Tuning a helical minibinder against a DUF4115 domain

The starting design is a 67-residue minibinder that lays its second and third helices across strands and loops of its target, a DUF4115 domain-containing protein from Desulfoluna.

Target sequence: MTPPETNVSQQAEPPSEARIIPEKKVKEKRRPEKTREGLLLEILSAGKGQVKVSADGSLPKPYAMKQGERISIRAVESFNILLEDKCAVALFYNGRPVEIPGPCGRPVNLWIP

Starting design: SSSSNAAELFAEIKRRLLRKIPKLSRREAQKELNKGYEKLQERGVSSADLIRFWETIQEKIAAVHAN

Co-folded model of the target and the binder:
């Protein structure tokens, strides 16, 4: 059922806690854990359609989705998403399904802050 | 009921938002994009124009607020 190439674009980030010490000395350790990109958007396509995604306010990237395609996009702060046809895709945010408002056949703007 | 009035409103809203974005934080600019999109959609702006609006404003946000 599952091909071994499970979404080459979806790299499993090892949860290695690499201690990154900036050039300066750390005098106070208010936050022991270092943040990693903790936001994951997954897009599963059930049909043809274009999706545009801006992660953290970046230049939007177009994805021309085909049936059965799956992509994963990471961010630190937010996603802003333009769906050409909301009924052609399913979205998951950090593993949880995202409700997409509005009717089929109209473009939808979705901002996940 | 004329689409020419909607086209003028579309151009004006887009122009005003493009001028406003450099004065906003990234989060505020994203919020303004969303609000502008909804307003234009309520006014009956075509799907093609809504997509162009979204792209134009998001590209501006990226150009001004890239990290």
């Amino acid at each position: 059922m599952t091909p071994p190439e499970t979404n080459v674009s979806q790299q499993a980030e090892p949860p290695s806690e690499a201690r990154i010490i900036p050039e300066k000395k750390v005098k106070e350790k208010r936050r022991p854990e270092k943040t990693r990109e903790g936001l994951l958007l997954e897009i599963l396509s059930a049909g043809k359609g274009q999706v545009k995604v801006s992660a953290d306010g970046s230049l939007p990237k177009p994805y021309a989705m085909k049936q059965g395609e799956r992509i994963s996009i990471r961010a630190v702060e937010s996603f802003n998403i333009l769906l050409e046809d909301k009924c052609a895709v399913a979205l998951f945010y950090n593993g949880r399904p995202v409700e997409i408002p509005g009717p089929c056949g109209r473009p939808v703007n979705l901002w996940i802050p | 009921s004329s689409s020419s009035n909607a086209a003028e409103l579309f151009a004006e809203i887009k122009r005003r938002l493009l001028r406003k974005i450099p004065k906003l934080s990234r989060r505020e600019a994203q919020k303004e994009l969303n609000k502008g999109y909804e307003k234009l959609q309520e006014r009956g702006v075509s799907s093609a124009d809504l997509i162009r609006f979204w792209e134009t404003i998001q590209e501006k946000i990226a150009a001004v607020h890239a990290n």

At the centre, binder Trp54 rests against target Lys52, Pro60, Asn80, Ile81, Leu82 and Asn109. Nearby on helix 3, binder Glu55 forms a salt bridge with target Lys52, and binder Gln58 hydrogen-bonds to target Ser54 and Asn80. On helix 2, binder Arg26 pairs with target Glu77, while binder Arg27, Gln30 and Lys31 gather around target Trp111.

All structures and effects on binding here come from computational predictions of the interface, and none has been measured. Each candidate makes changes to the parent, meaning the best binder so far.

1. Problem: Is Glu55→Phe + Ala62→Ser a good idea or a bad idea for binding? Solution: A bad idea; predicted binding drops sharply. These helix 3 changes remove the salt bridge to target Lys52 and add a hydroxyl where alanine sits against target Ser58 and Leu59. The candidate has no reliable placement on the target, and neither change can be singled out.

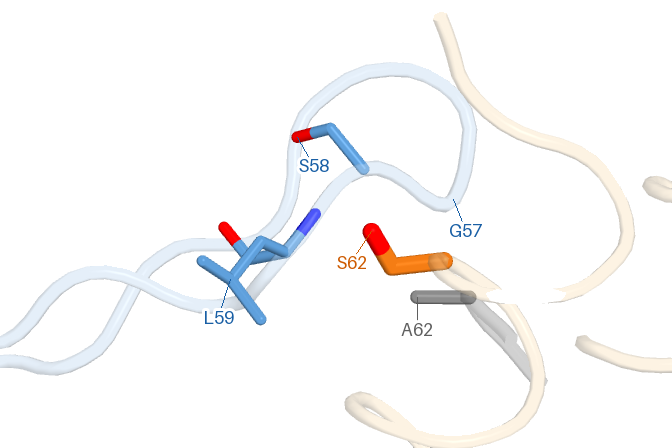
Ala62→Ser, with the old side chain in gray, the new one in orange, and target Gly57, Ser58 and Leu59 in blue. In every panel, a dashed line is a polar contact in that particular model; the description keeps to bonds found in a majority of the models.

2. Problem: Briefly, what does Gln30→Arg + Lys31→Tyr + Tyr37→Lys + Gln58→His do to binding? Solution: It is predicted to impair it severely. Both glutamines that hydrogen-bond to target Asn80 are replaced, and a charged chain displaces the ring lying on target Leu82. Losing that ring may be costly, but the new complex is too uncertain to interpret.

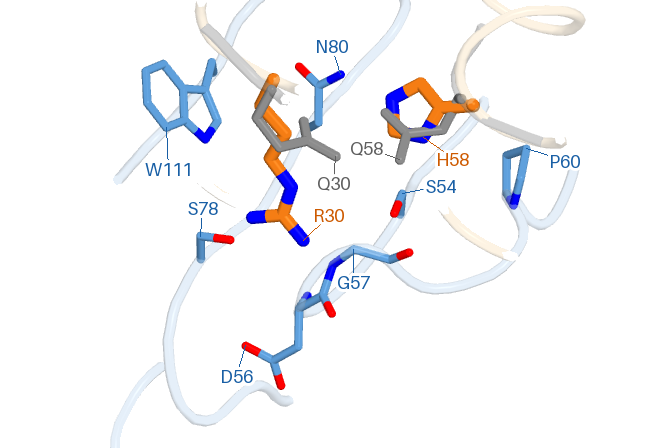
Gln58→His and Gln30→Arg, overlaid on the parent's pose, near target Ser54, Asn80 and Trp111.

3. Problem: Does Arg26→Asn + Ile51→Met + Ile61→His + Ala62→Asn weaken the interaction? Solution: Yes, the modelled interaction is far weaker, with no clear binding mode. In the parent, binder Ile51 meets target Leu82 and Pro107, and the other three positions border the target's Asp56–Leu59 loop. A short, neutral asparagine cannot replace arginine's salt bridge to target Glu77, which may contribute.

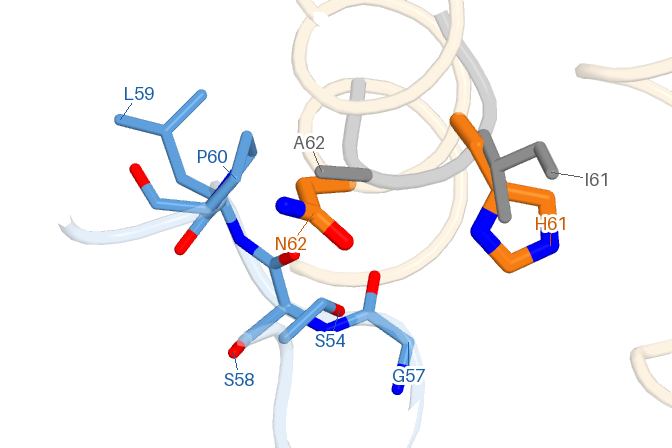
Ala62→Asn and Ile61→His, overlaid on the parent's pose, beside target Gly57, Ser58 and Leu59.

4. Problem: How does binding shift, if at all, with Arg26→Glu + Tyr37→Ile? Solution: The prediction shifts steeply downward. An acid at binder position 26 would plausibly repel target Asp56 and Glu77, and isoleucine lacks the ring that covers target Leu82 and Asn109. Both explanations are inferences, since no dependable complex emerges.

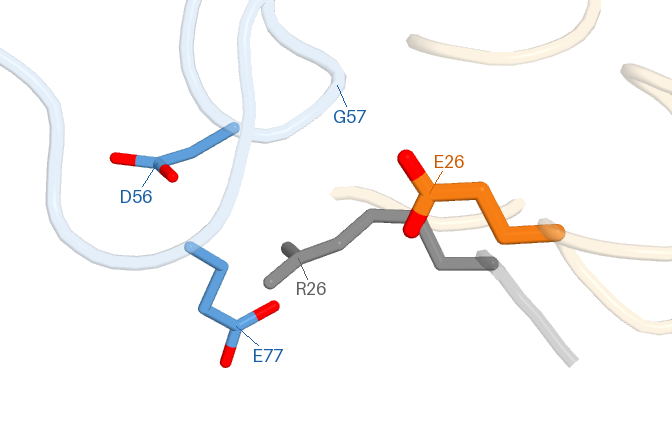
Arg26→Glu beside target Asp56, Gly57 and Glu77.

5. Problem: Is Arg26→Phe + Glu55→Leu + Ile61→Leu + Ala62→Val a good or bad idea? Solution: Bad; computed binding falls a long way, and the binder's position becomes uncertain. Hydrophobic residues replace the partners of target Glu77 and Lys52, possibly leaving those charges poorly compensated. Branched valine may also crowd target Ser58 and Leu59.

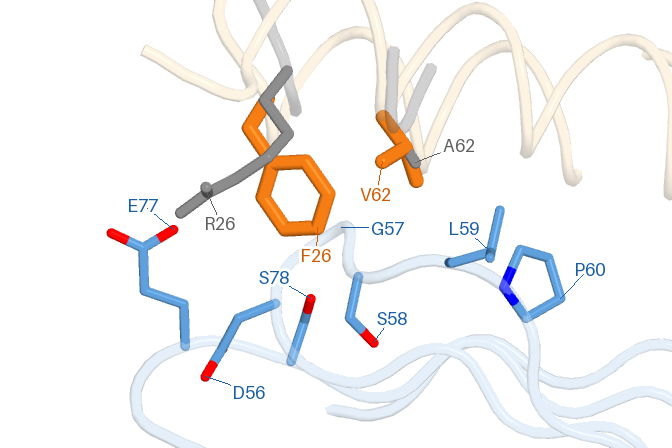
Arg26→Phe and Ala62→Val near target Asp56, Ser58, Leu59 and Glu77.

6. Problem: In brief, how does Lys31→Gln + Tyr37→His affect binding? Solution: It greatly impairs predicted binding. Binder Gln31 still touches target Trp111, but the smaller, more polar His37 loses tyrosine's contact with target Leu82 and its hydrogen bond to the target Pro107 backbone. Binder Gln41 picks up that bond, while binder Gln30 and Asn34 lose theirs to target Asn80 and Asn109. Poorer seating of helix 2 is a likely cause.

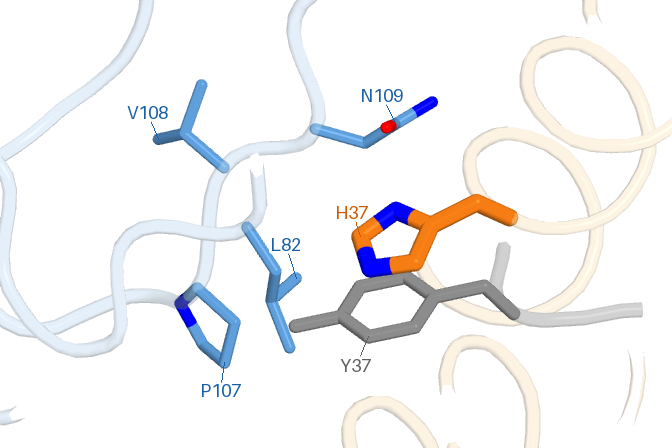
Tyr37→His with target Leu82, Pro107 and Asn109.

7. Problem: Does Ser47→Asp + Gln58→Leu weaken the interaction? Solution: No, the modelled interaction tightens, and this candidate becomes the parent. On helix 3, Asp47 keeps serine's contact with target Pro107 and adds a salt bridge to target Arg106. Binder Leu58 gives up glutamine's hydrogen bonds but fits against target Ser54, Pro60 and Asn80, while binder Gln30 gains bonds to target Ser78 and Trp111. The charge pair, the nonpolar fit or both could explain the gain.

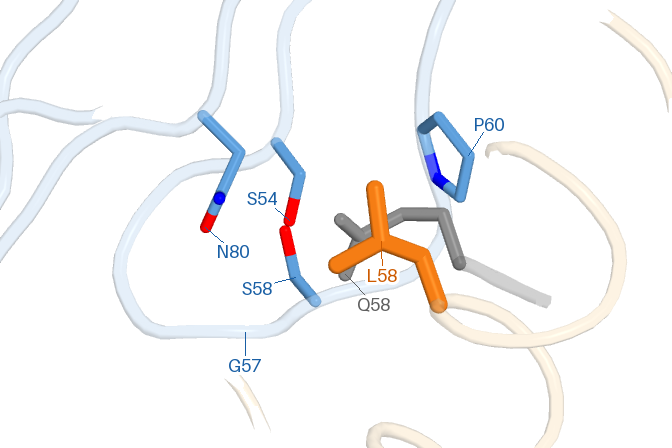
Gln58→Leu among target Ser54, Pro60 and Asn80.

8. Problem: Can you tell how binding shifts with Arg27→Lys + Lys31→Glu + Tyr37→Phe + Glu55→Gly? Solution: Predicted binding hardly shifts, so the parent stays. Binder positions 27 and 31 still touch target Trp111, and phenylalanine covers target Leu82 and Asn109 as tyrosine does, suggesting the hydroxyl is dispensable. Glycine gives up the salt bridge to target Lys52, which appears nonessential in this combination.

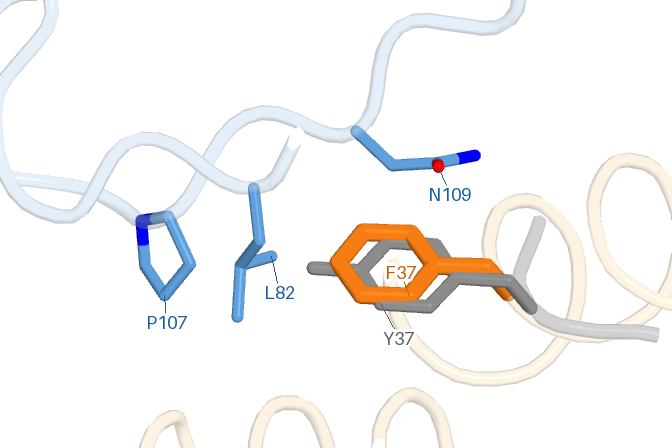
Tyr37→Phe with target Leu82, Pro107 and Asn109.

9. Problem: Glu55→Lys + Ile61→Trp: good idea or bad idea? Solution: Bad; expected affinity drops heavily, and no convincing complex forms. The binder's acid facing target Lys52 becomes a like charge, and a bulky ring replaces the isoleucine against target Gly57. Repulsion and crowding are both plausible.

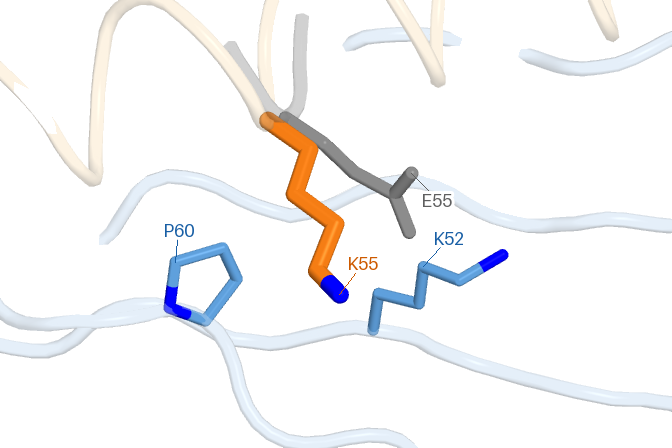
Glu55→Lys, overlaid on the parent's pose, near target Lys52 and Pro60.

10. Problem: Briefly, what does Arg27→Met + Asn34→Thr + Trp54→Arg + Leu58→Ser do to binding? Solution: It impairs computed binding severely, leaving the arrangement unresolved. Binder Trp54 and Leu58 together cover target Pro60 and Asn80, and a flexible cation and a small serine probably cannot fill that space. The changes at binder positions 34 and 54 also replace hydrogen-bond partners of target Asn109.

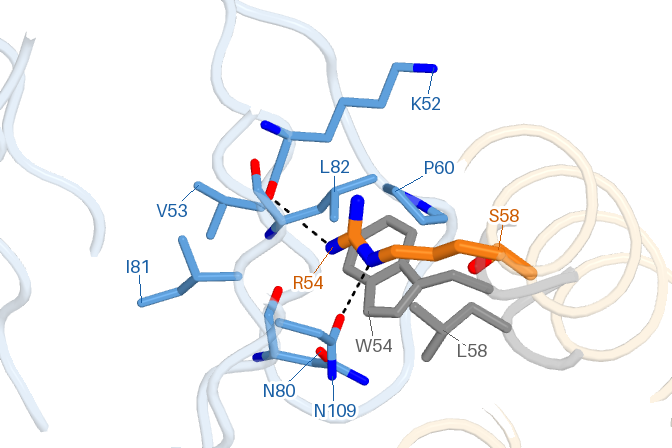
Trp54→Arg and Leu58→Ser near target Lys52, Pro60, Asn80 and Leu82.

11. Problem: Does Arg27→Gly + Gln30→Leu + Leu58→Trp + Ala62→His weaken the interaction? Solution: Yes, it is predicted to weaken greatly. Binder Gly27 only grazes target Trp111, and Leu30 cannot make glutamine's hydrogen bonds. Binder Trp58 reaches target Gly57, while His62 bonds to the target Leu59 backbone but loses alanine's backbone bond to target Gly57. The larger residues may suit this loop poorly despite their added contacts.

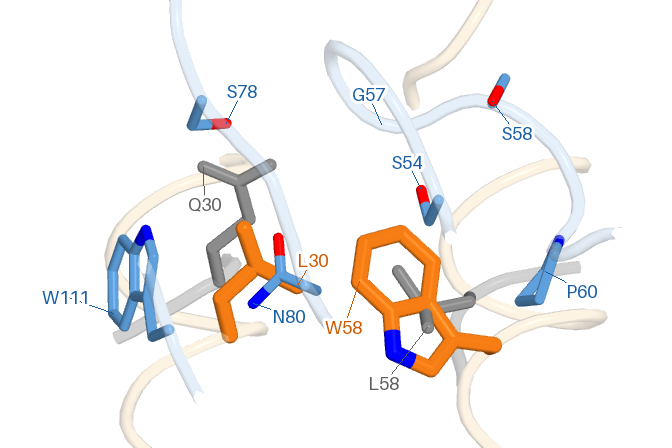
Leu58→Trp and Gln30→Leu near target Gly57, Pro60, Asn80 and Trp111.

12. Problem: How does binding shift, if at all, with Gln30→Trp + Lys31→Phe + Gln41→Trp + Glu55→Tyr? Solution: It shifts downward in the prediction. Binder Trp30 spreads onto target Asp56, Gly57 and Glu77, Phe31 stays on target Trp111, and Trp41 reaches target Pro103, Arg106 and Val108. However, binder position 30 loses its hydrogen bonds to target Ser78 and Trp111, and Tyr55 trades a salt bridge for a bond to the target Pro60 backbone. Extra aromatic surface apparently does not repay the disruption.

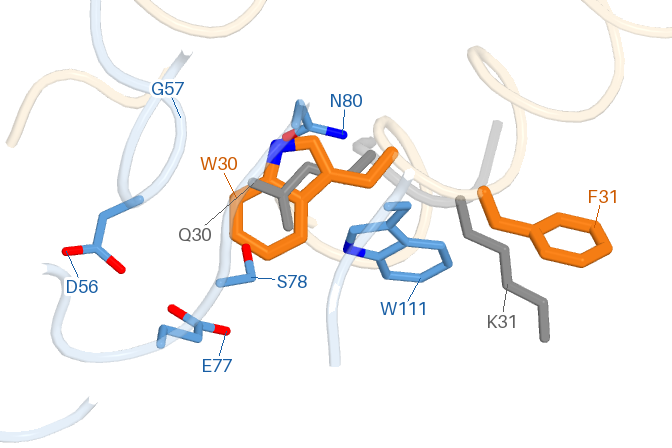
Gln30→Trp and Lys31→Phe near target Glu77, Ser78, Asn80 and Trp111.

13. Problem: Is Gln30→Leu + Lys31→Arg a good or bad idea? Solution: Neither, really. Predicted binding holds steady, and the parent is kept. Binder Leu30 loses the hydrogen bonds to target Ser78, Asn80 and Trp111 but lies against target Gly57 and Trp111. Binder Arg31 stays on that ring as binder Arg27 leaves it. Nonpolar contact may offset the missing bonds.

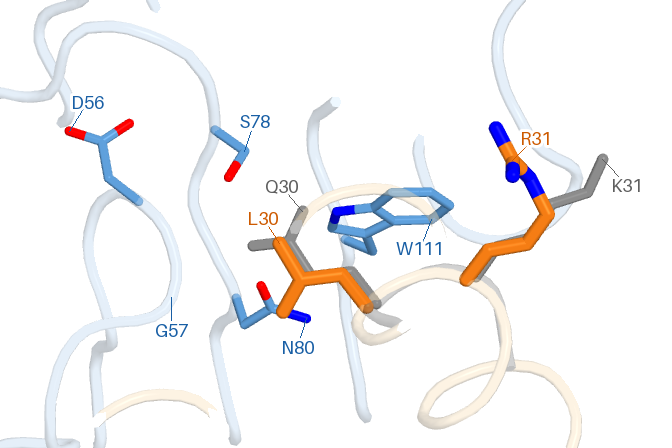
Gln30→Leu and Lys31→Arg near target Gly57, Asn80 and Trp111.

14. Problem: In short, how does Arg27→Glu + Lys31→Gly + Leu33→Val + Trp54→Tyr affect binding? Solution: It impairs modelled binding by a wide margin. Binder Tyr54 keeps most of tryptophan's neighbours and bonds to the target Asn80 backbone, but no longer reaches target Asn109. Binder Val33 remains marginal, Gly31 nearly loses target Trp111, and binder Gln30 drops its bonds to target Ser78 and Trp111. The damage may be shared between both helices.

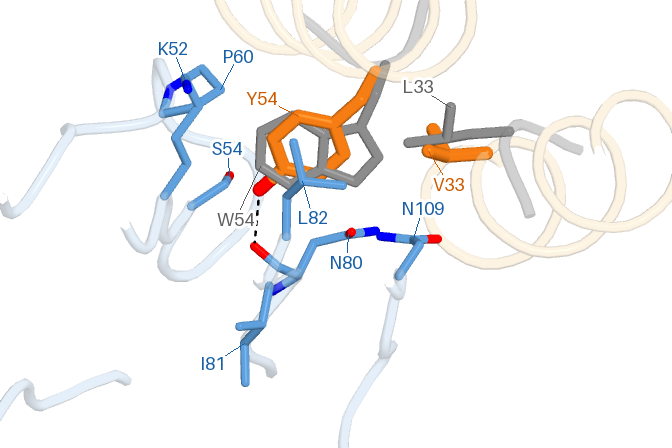
Trp54→Tyr and Leu33→Val near target Asn80, Leu82 and Asn109.

15. Problem: Does Ser2→Pro + Arg16→Asp + Gln30→Glu + Leu58→Phe weaken the interaction? Solution: Yes, the computed interaction weakens. Binder positions 2 and 16 make no lasting target contact. Binder Glu30 swaps a hydrogen bond to target Ser78 for one to the target Gly57 backbone, and binder Phe58 also reaches that glycine. Binder Trp54 switches its bond from target Asn109 to Asn80, and binder Ala62 loses its backbone bond, perhaps because the larger ring nudges helix 3.

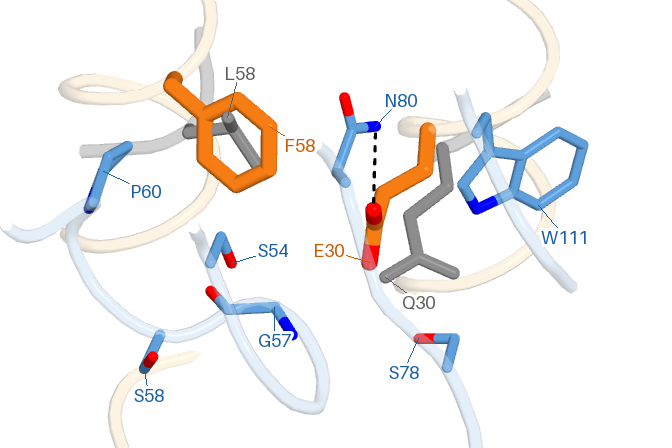
Gln30→Glu and Leu58→Phe near target Gly57, Pro60, Asn80 and Trp111.

16. Problem: Which way, if any, does binding shift with Tyr37→Asn + Trp54→Arg? Solution: Far downward, by prediction, with no trustworthy geometry. The two binder rings covering target Leu82 and Asn109 give way to polar side chains, which probably dismantles the hydrophobic centre. The arginine could also repel target Lys52.

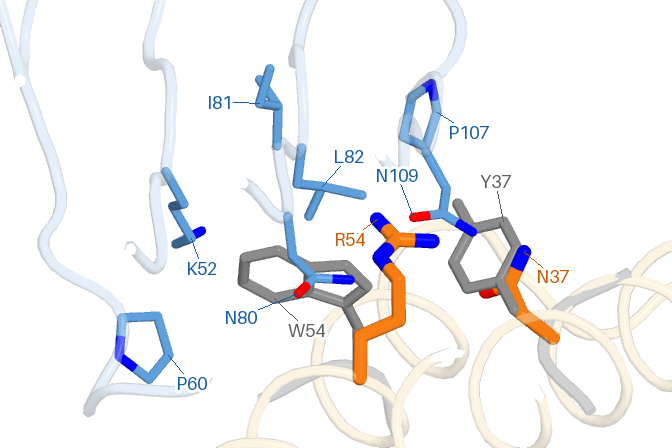
Trp54→Arg and Tyr37→Asn, overlaid on the parent's pose, near target Lys52, Leu82 and Asn109.

17. Problem: Arg26→Asn + Ile51→Phe + Leu58→Thr + Ala62→Thr: good idea or bad idea? Solution: Bad; predicted affinity plunges, and the new contacts cannot be assigned. The salt bridge to target Glu77 is removed, and a larger residue must fit by target Leu82 and Pro107. Threonine is a poorer helix former than leucine or alanine, so helix 3 may suffer too.

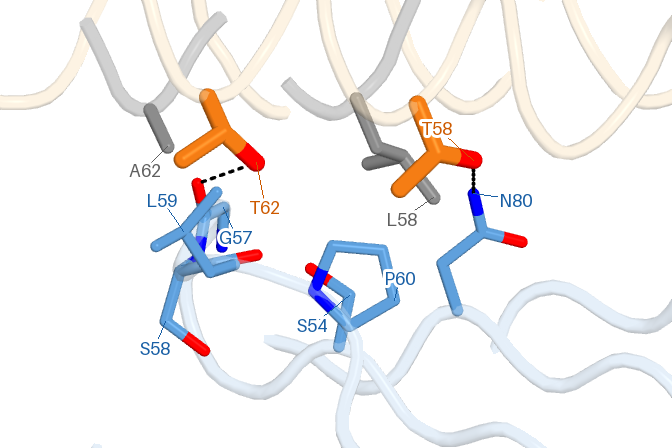
Ala62→Thr and Leu58→Thr near target Ser54, Ser58, Leu59 and Pro60.

18. Problem: Briefly, what does Tyr37→Thr + Ala62→Leu do to binding? Solution: It is expected to impair it severely, and the binder finds no settled position. Threonine is probably too short to cover target Leu82 as tyrosine does, while leucine may be too large where the binder backbone closely approaches target Gly57.

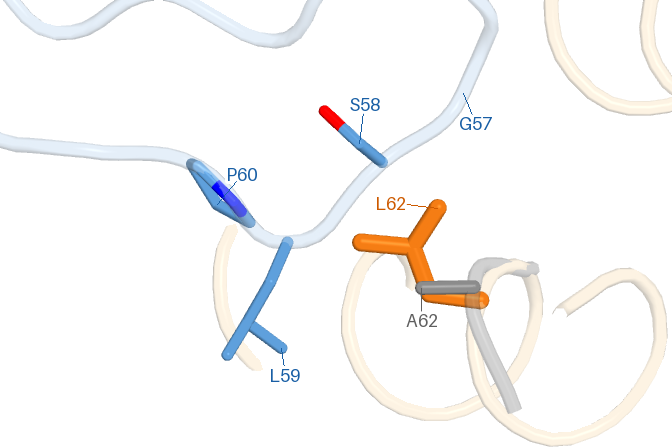
Ala62→Leu, overlaid on the parent's pose, beside target Gly57, Ser58 and Leu59.

19. Problem: Does Ala7→His + Lys31→Arg + Glu38→Gly + Glu55→Asp weaken the interaction? Solution: No, the predicted interaction tightens, and all four changes are kept. Binder Arg31 still rests on target Trp111, and the shorter Asp55 preserves the salt bridge to target Lys52. Binder positions 7 and 38 have no persistent target contact before or after. The contacts do not explain the gain.

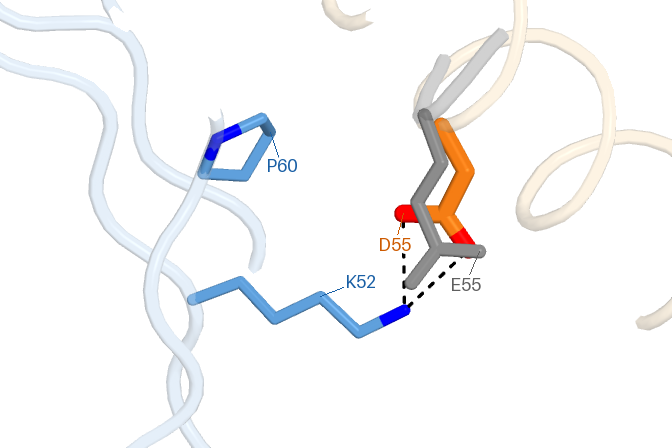
Glu55→Asp with target Lys52 and Pro60.

The best design is candidate 19, which carries Ala7→His + Lys31→Arg + Glu38→Gly + Ser47→Asp + Glu55→Asp + Gln58→Leu. Its interface is modelled with confidence, and it is predicted to bind far better than the starting design.

Final design: SSSSNAHELFAEIKRRLLRKIPKLSRREAQRELNKGYGKLQERGVSDADLIRFWDTILEKIAAVHAN

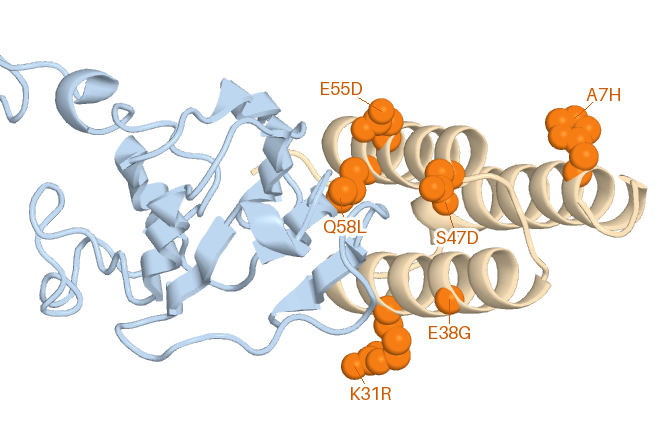
The final complex, with the target in pale blue, the binder in pale orange and side chains that differ from the start as orange spheres.

The predictions favor an aromatic centre over target Leu82 and Asn109: tryptophan at binder position 54, with tyrosine or phenylalanine at 37. Beside it, the best design has binder Leu58 against target Pro60, Ile51 against target Leu82 and Pro107, Asn34 bonded to target Asn109, and a small Ala62 against the target loop.

Around the edge, they favor complementary charges: binder Arg26 for target Glu77, Asp47 for target Arg106, and an acid at 55 for target Lys52, although glycine is tolerated there in one combination. The binder positions around target Trp111 are more forgiving, accepting glutamine or leucine at 30 and long side chains of either charge at 31.

The predictions argue against replacing binder Arg26 or Trp54, putting small or more polar residues at 37, enlarging 62, placing aromatic or small polar residues at 58, and facing target Lys52 with a positive charge. Because every candidate combines several changes, these preferences are inferred from patterns across candidates.